Biochemist: How does a nanobody grip a helical surface where oily side chains lie among acids and bases? The target is an HPt domain-containing protein from Heliobacterium.

Target sequence: MGYSIEEAAAALTLAPEDLQDIFEAFFAEAAETLERCEPAIRNGDFAMLGELVHDLKGSASNLRMEQVRELAYQLELAAKEGNMEKIQTDFSKLSLEVVRLKEQIQRYYE

Starting nanobody: DVQLQESGGGLVQAGGSLRLSCAASGSSLSKLDVGWWRQAPGKEREFVARIIGGWLTWLADSVKGRFTISIDSAENTLALQMNRLKPEDTAVYYCFAFEDEEYWGQGTQVTVSS

Here is the predicted structure of the unmutated complex.
Amino acid sequence: MGYSIEEAAAALTLAPEDLQDIFEAFFAEAAETLERCEPAIRNGDFAMLGELVHDLKGSASNLRMEQVRELAYQLELAAKEGNMEKIQTDFSKLSLEVVRLKEQIQRYYE
Amino acid sequence: DVQLQESGGGLVQAGGSLRLSCAASGSSLSKLDVGWWRQAPGKEREFVARIIGGWLTWLADSVKGRFTISIDSAENTLALQMNRLKPEDTAVYYCFAFEDEEYWGQGTQVTVSS
Repeated sequence: MGYSIEEAAAALTLAPEDLQDIFEAFFAEAAETLERCEPAIRNGDFAMLGELVHDLKGSASNLRMEQVRELAYQLELAAKEGNMEKIQTDFSKLSLEVVRLKEQIQRYYE
Repeated sequence: DVQLQESGGGLVQAGGSLRLSCAASGSSLSKLDVGWWRQAPGKEREFVARIIGGWLTWLADSVKGRFTISIDSAENTLALQMNRLKPEDTAVYYCFAFEDEEYWGQGTQVTVSS
């Protein structure tokens, strides 16, 4: 089962209409964060990568975005291990899940 | 199973432009991690440009301001617009996609003469 906006709204004691601006802010911030992750990976700055994905993990958790949270956590672990192959794979997976979720949420409010 | 085929390479004078294209089959490029890498003779393959999910984009520092990456979702093609080309851009350019594993095209030669 995928992400449910109605379940997330209920869990946060909000109406779905109240979440629309919050989602827009989340995805703007997530894009900015992911844009900084890629050069951090290329430069081997795994400390910066870890900080960036830790912040994204927290923001996703606050909105009950469990798949984004889990993928951010896996990338955070990969960064601590310094495992470049796992970092590349997990970064791709996290970024694609953020895009998928963004598109799902956009369709919901159309 | 993703299959990729590049086109649009050729010989161009310094300062000129080329547009590379990569046709994909087997999956939608707008749902993939895709990009362009290049390899000059005797050198390691190097990153050029990347676009993930049709949304997030990156360019190598050496090509920023000159190259643009894009996806045409209707045609399922990845494009690289290359402007103000320099002799050091001479290389074989490879289309790349990731979907649980790596997929590479055959490459297309770009030669920039001075």

Structural biologist: It has to cover leucine, valine and phenylalanine without stranding nearby charges away from water. Every structure and binding outcome here is computed, not measured. Numbering runs sequentially along each chain, with no antibody scheme.

Biochemist: The first mutant combines the nanobody's L32->Y in CDR1, R50->S and G53->N in CDR2, and F98->M in CDR3. How does it fare?

Structural biologist: It is predicted to bind far worse than the start. Originally, R50 forms a salt bridge with the target's E38 and rests against its F91, F98 covers target T89 and S92, and L32 and G53 only graze the surface. The mutant cannot be placed reliably, and no single mutation can be blamed.

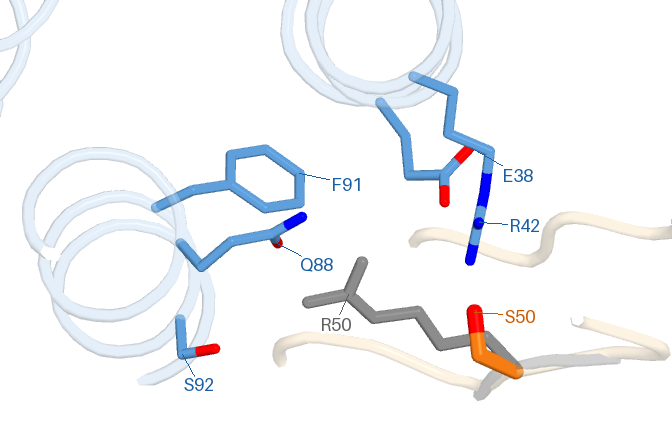
R50->S overlaid on the earlier pose near target E38, R42 and F91, with the old side chain gray, the new one orange and target residues blue. Only one of the repeated predictions is pictured each time, with dashes for its possible hydrogen bonds; the text goes by what most predictions agree on, which may be fewer bonds.

Biochemist: What about E102->F, in CDR3?

Structural biologist: That is expected to help. The glutamate has no lasting contact, whereas the phenylalanine lies against the target's Q88, probably burying extra surface. The nanobody's L56 and F98 also reach target E35 and K93, respectively. This becomes the running best.

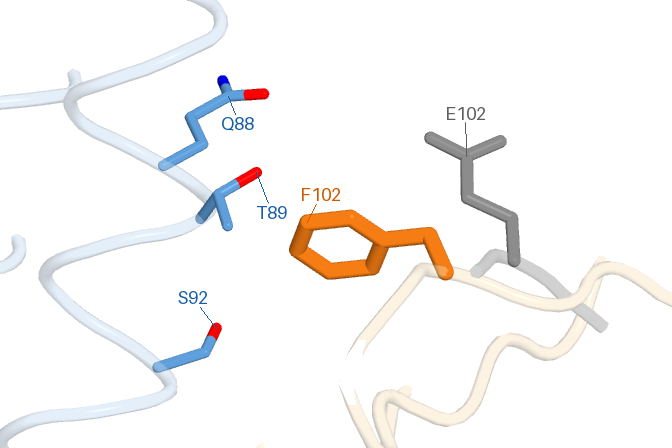
E102->F beside target Q88, T89 and S92.

Biochemist: And L32->I, D33->H, L56->Y and F98->I together?

Structural biologist: Predicted binding is much worse. In the running best, D33 in CDR1 hydrogen-bonds to the target's S92, and L56 in CDR2 fits against target A31, L34 and E35. Larger rings might crowd either spot, but the mutant's placement is too uncertain to tell.

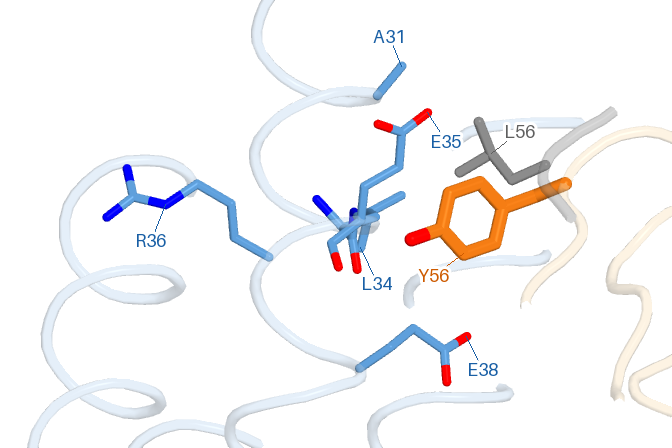
L56->Y with target A31, L34, E35 and E38.

Biochemist: What does R50->N do alone?

Structural biologist: It is expected to hurt badly. Here the arginine pairs with target E38, leans on F91 and hydrogen-bonds to S92. Asparagine is neutral and probably too short to span those residues, and no dependable complex emerges.

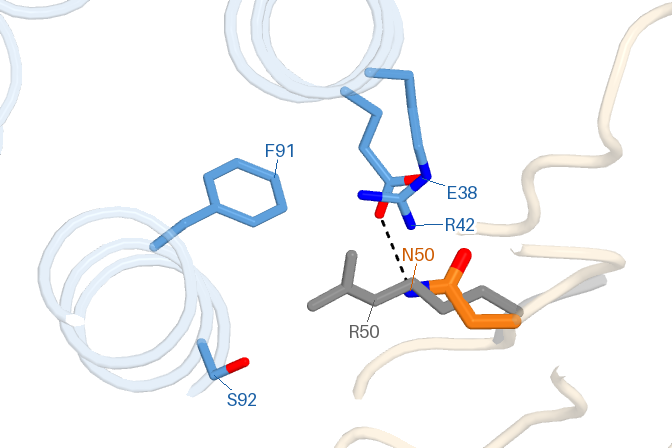
R50->N near target E38, R42, F91 and S92.

Biochemist: How about S28->N, in CDR1?

Structural biologist: Predicted binding is essentially unchanged. Neither side chain keeps in touch with the target, so the exchange presumably goes unnoticed. The running best retains serine.

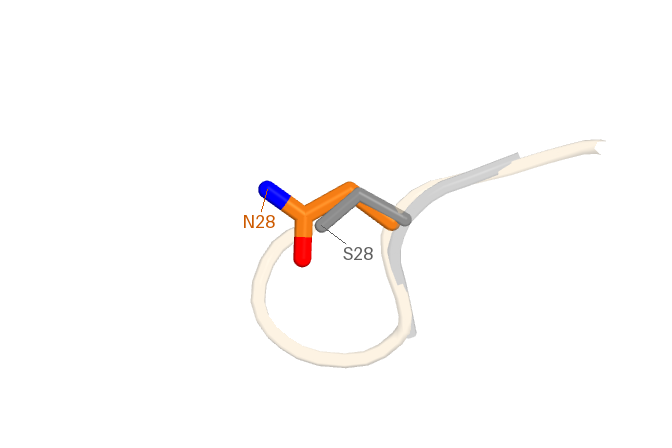
S28->N, with no target residue near enough to draw.

Biochemist: D33->N keeps the shape and removes the charge. What happens?

Structural biologist: The mutant is predicted to bind far worse. Aspartate hydrogen-bonds to target S92 and touches L96, while asparagine bonds to the S92 backbone and to S95. The surroundings shift too: the nanobody's F47 leaves target R42, and its I52 trades target F91 for V99. Perhaps the carboxylate sets how the nanobody sits, and other hydrogen bonds cannot substitute.

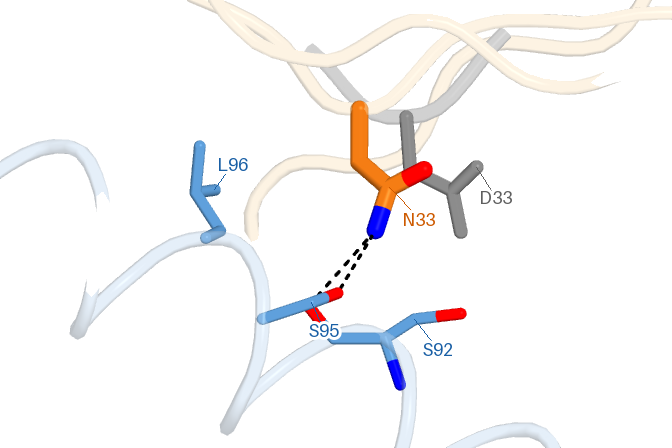
D33->N among target S92, S95 and L96.

Biochemist: Take L32->I, W58->F in CDR2, and F102->N.

Structural biologist: Together they are expected to hurt a great deal. W58 lies across target E35, E38 and F91, hydrogen-bonding to the E35 backbone. Phenylalanine has no ring NH to make that bond, and it touches L34 instead of F91. N102 gives up target Q88, while position 32 still just brushes L96. Either loss could contribute.

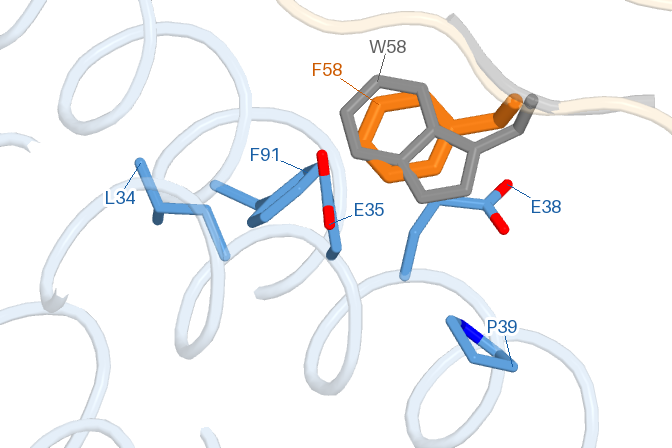
W58->F with target L34, E35, E38 and F91.

Biochemist: What does adding a methyl group with G53->A do?

Structural biologist: It is expected to make little difference. Glycine skims the target's L96, V99 and E103, and alanine settles against V99. There seems to be room for the methyl but no clear reward, so glycine stays.

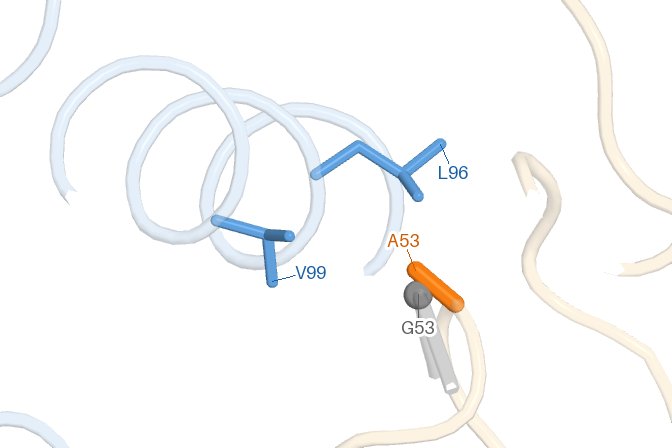
G53->A beside target L96 and V99.

Biochemist: And D33->G?

Structural biologist: Much worse binding is predicted. Glycine loses the hydrogen bond to target S92 and only skims L96. The nanobody's F47 and I52 shift just as they do with asparagine, which supports the idea that aspartate holds the arrangement in place.

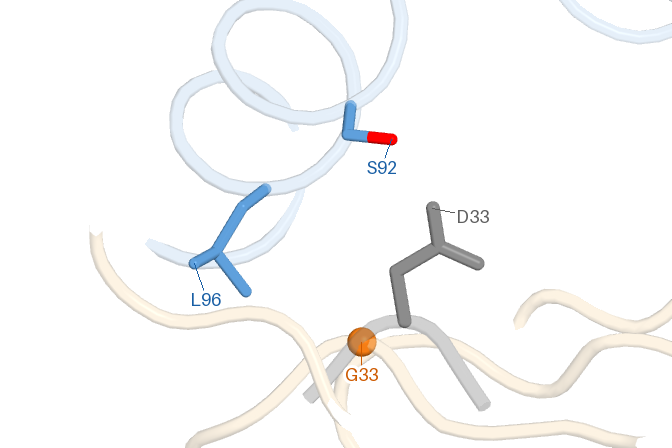
D33->G near target S92 and L96.

Biochemist: What comes of K31->E in CDR1, W55->E in CDR2, and F102->E?

Structural biologist: This mutant is predicted to bind better. W55 lies against target A31, V98, V99 and K102. E55 keeps V99 and forms a salt bridge with K102, although the target's like-charged E103 is close. Position 31 remains peripheral, and E102 loses target Q88. A better charge match may outweigh the lost packing, but the mutations are not tested apart. All three enter the running best.

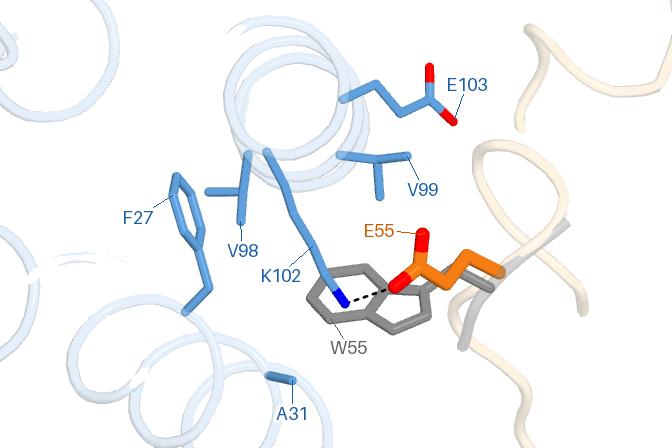
W55->E among target A31, V98, V99, K102 and E103.

Biochemist: Next is L32->S, R50->Y and I52->P, with D100->P in CDR3.

Structural biologist: That set is expected to hurt severely. It removes R50's salt bridge to target E38 and replaces I52, which nestles in from CDR2 against target F91, S95 and L96. D100 only grazes target K93, but prolines can distort loops. With no trustworthy placement, these remain possible causes.

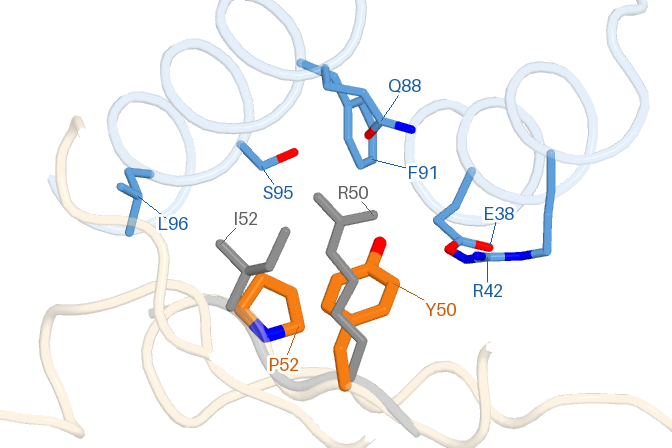
R50->Y and I52->P overlaid on the earlier pose near target E38, F91, S95 and L96.

Biochemist: What about E55->S, L56->D and F98->Y?

Structural biologist: The prediction is far worse binding. Serine cannot keep E55's salt bridge to target K102. Aspartate puts a charge where L56 meets target A31, S95 and V99, and tyrosine adds a hydroxyl to the ring on target T89 and S92. Burying polar groups could be costly, though the mutant's position is too doubtful to check.

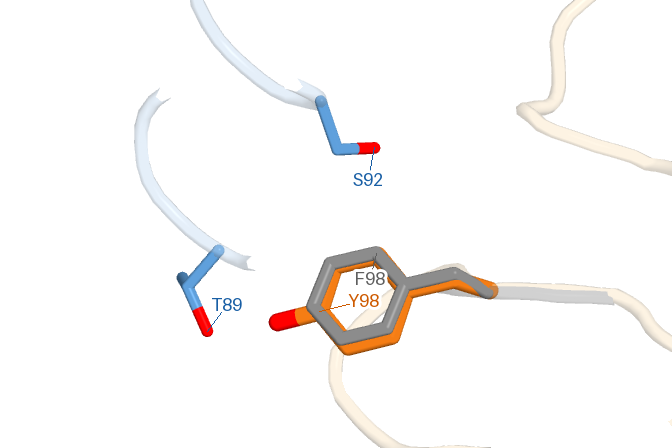
F98->Y overlaid on the earlier pose beside target T89 and S92.

Biochemist: Suppose E55->W, T57->I and W58->I in CDR2 come with E102->F.

Structural biologist: The combination is expected to help, and it becomes the running best. W55 rests on target V99 and K102 in place of the salt bridge. I57 brushes target E35, and I58 covers E35, E38 and F91 without tryptophan's hydrogen bond. F102 regains target Q88, which the framework's W37 now touches too, while R50 loses its salt bridge to E38. Nonpolar packing may compensate, though only E102->F has support on its own, in an earlier background.

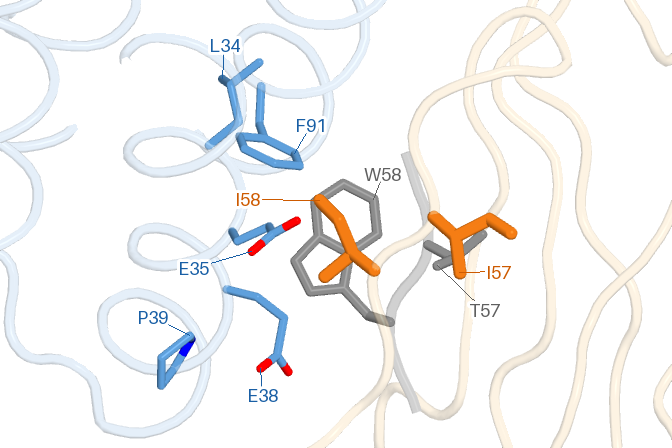
W58->I and T57->I with target L34, E35, E38 and F91.

Biochemist: How do R50->Q, L59->F in CDR2, and F98->W fare?

Structural biologist: They are predicted to bind much worse as a set. R50 had been touching target F91 and hydrogen-bonding to S92, L59 grazing E38, and F98 fitting against T89, S92, K93 and L96. Tryptophan may be too large there, but losing arginine could suffice, and no credible complex is available to distinguish them.

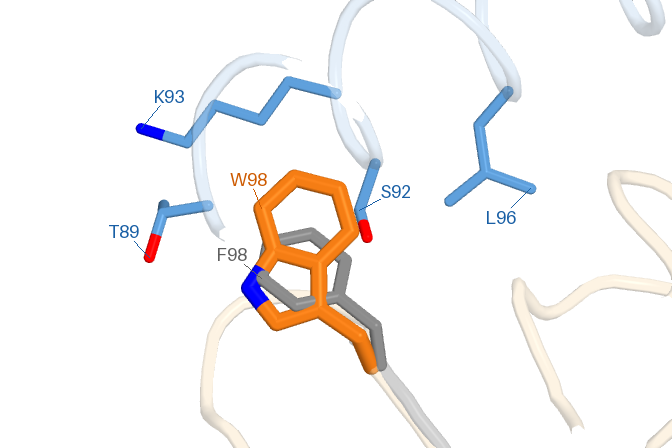
F98->W overlaid on the earlier pose among target T89, S92, K93 and L96.

Biochemist: What does F102->V do?

Structural biologist: It is expected to hurt. Valine makes no lasting contact with the target's Q88, and the nanobody's W37 loses that residue as well. Being hydrophobic seems insufficient without the ring's reach, so phenylalanine stays.

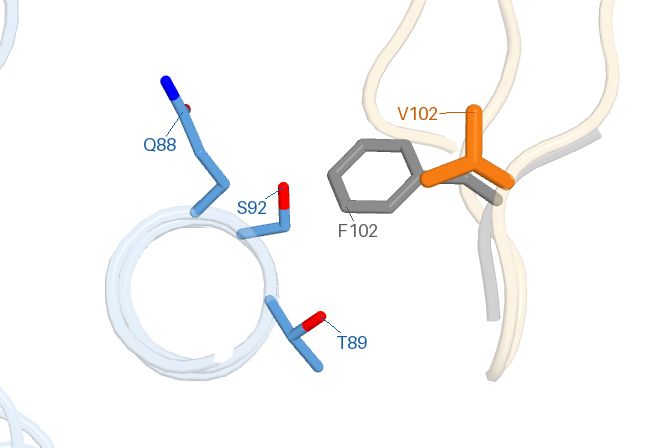
F102->V near target Q88, T89 and S92.

Biochemist: And R50->L?

Structural biologist: Binding is predicted to be far worse. Leucine might suit the target's F91, but it cannot hydrogen-bond to S92, and the mutant finds no convincing position. Since the running best already lacks the E38 salt bridge, arginine probably offers more than that pairing, perhaps its length combined with a polar tip.

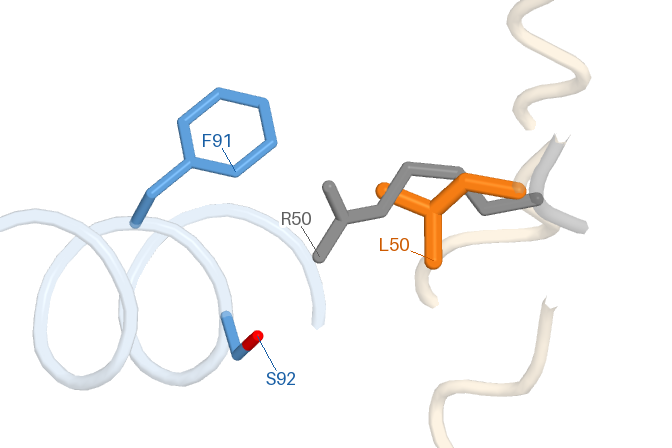
R50->L overlaid on the earlier pose beside target F91 and S92.

Biochemist: What happens with W55->H, I58->F and F98->M?

Structural biologist: A large loss of binding is expected. H55 keeps target V99 and hydrogen-bonds to E103 but leaves K102. F58 adds target L34 to isoleucine's partners, while M98 loses L96. Elsewhere, R50's bond to target S92 and W37's contact with Q88 disappear. The central contacts may matter more than the new ones, but the cause cannot be narrowed to one mutation.

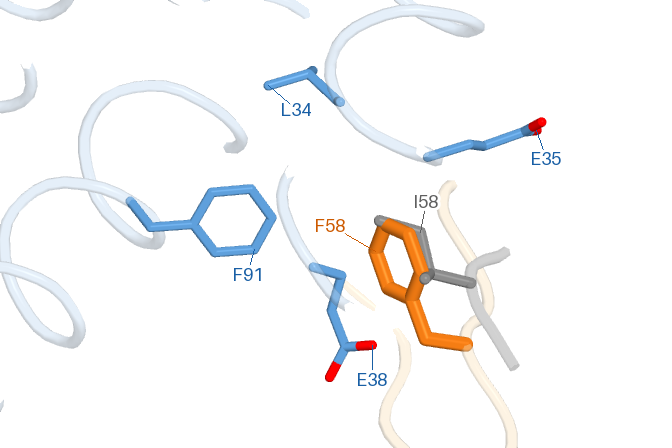
I58->F with target L34, E35, E38 and F91.

Biochemist: And D33->F, R50->I, I57->K and F102->Y?

Structural biologist: These are expected to hurt heavily. Nonpolar side chains at 33 and 50 cannot keep the hydrogen bonds to target S92, a plausible cause given the single mutants. The model cannot settle on a placement, so the effects of lysine near target E35 and tyrosine near Q88 remain unknown.

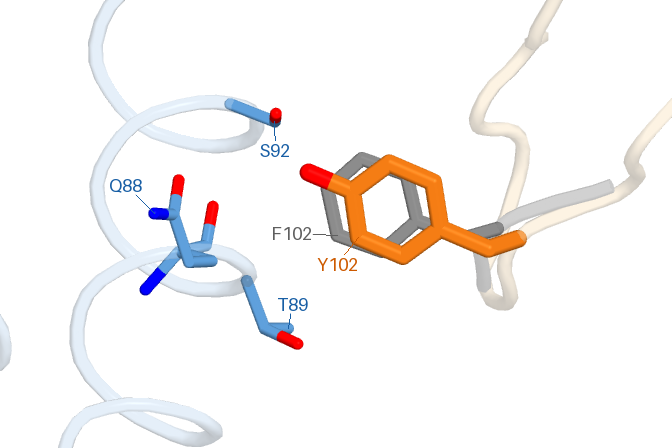
F102->Y overlaid on the earlier pose near target Q88, T89 and S92.

Biochemist: Which design is best overall?

Structural biologist: The one carrying K31->E, T57->I, W58->I and E102->F, with tryptophan back at 55. It is predicted to bind far better than the start, with a confidently modelled interface.

Final nanobody: DVQLQESGGGLVQAGGSLRLSCAASGSSLSELDVGWWRQAPGKEREFVARIIGGWLIILADSVKGRFTISIDSAENTLALQMNRLKPEDTAVYYCFAFEDEFYWGQGTQVTVSS

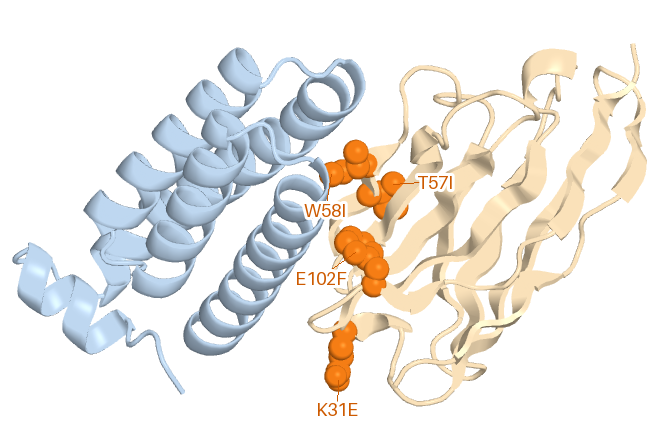
The whole final complex, with the target pale blue, the nanobody pale orange and side chains that differ from the start as orange spheres.

Biochemist: So what does this target want from a binder?

Structural biologist: The predictions favor a polar center surrounded by nonpolar packing. The nanobody's D33 and R50 both hydrogen-bond to target S92, and R50 also leans on F91. Around them, F98 covers target T89, S92, K93 and L96, I52 meets S95, L96 and V99, and L56 meets A31 and L34, though these three are only changed in combinations. Phenylalanine at 102 is favored for reaching target Q88, alongside W37. From the framework, F47 touches target E38 and D61 forms a salt bridge with R42.

There is some latitude: tryptophan or glutamate at 55 can face target V99 and K102, and tryptophan or isoleucine at 58 can cover E35, E38 and F91. The small changes at 28 and 53 offer no clear gain. The predictions argue against shrinking F102 to valine and, above all, against replacing D33 or R50, even with a side chain as similar as asparagine is to aspartate.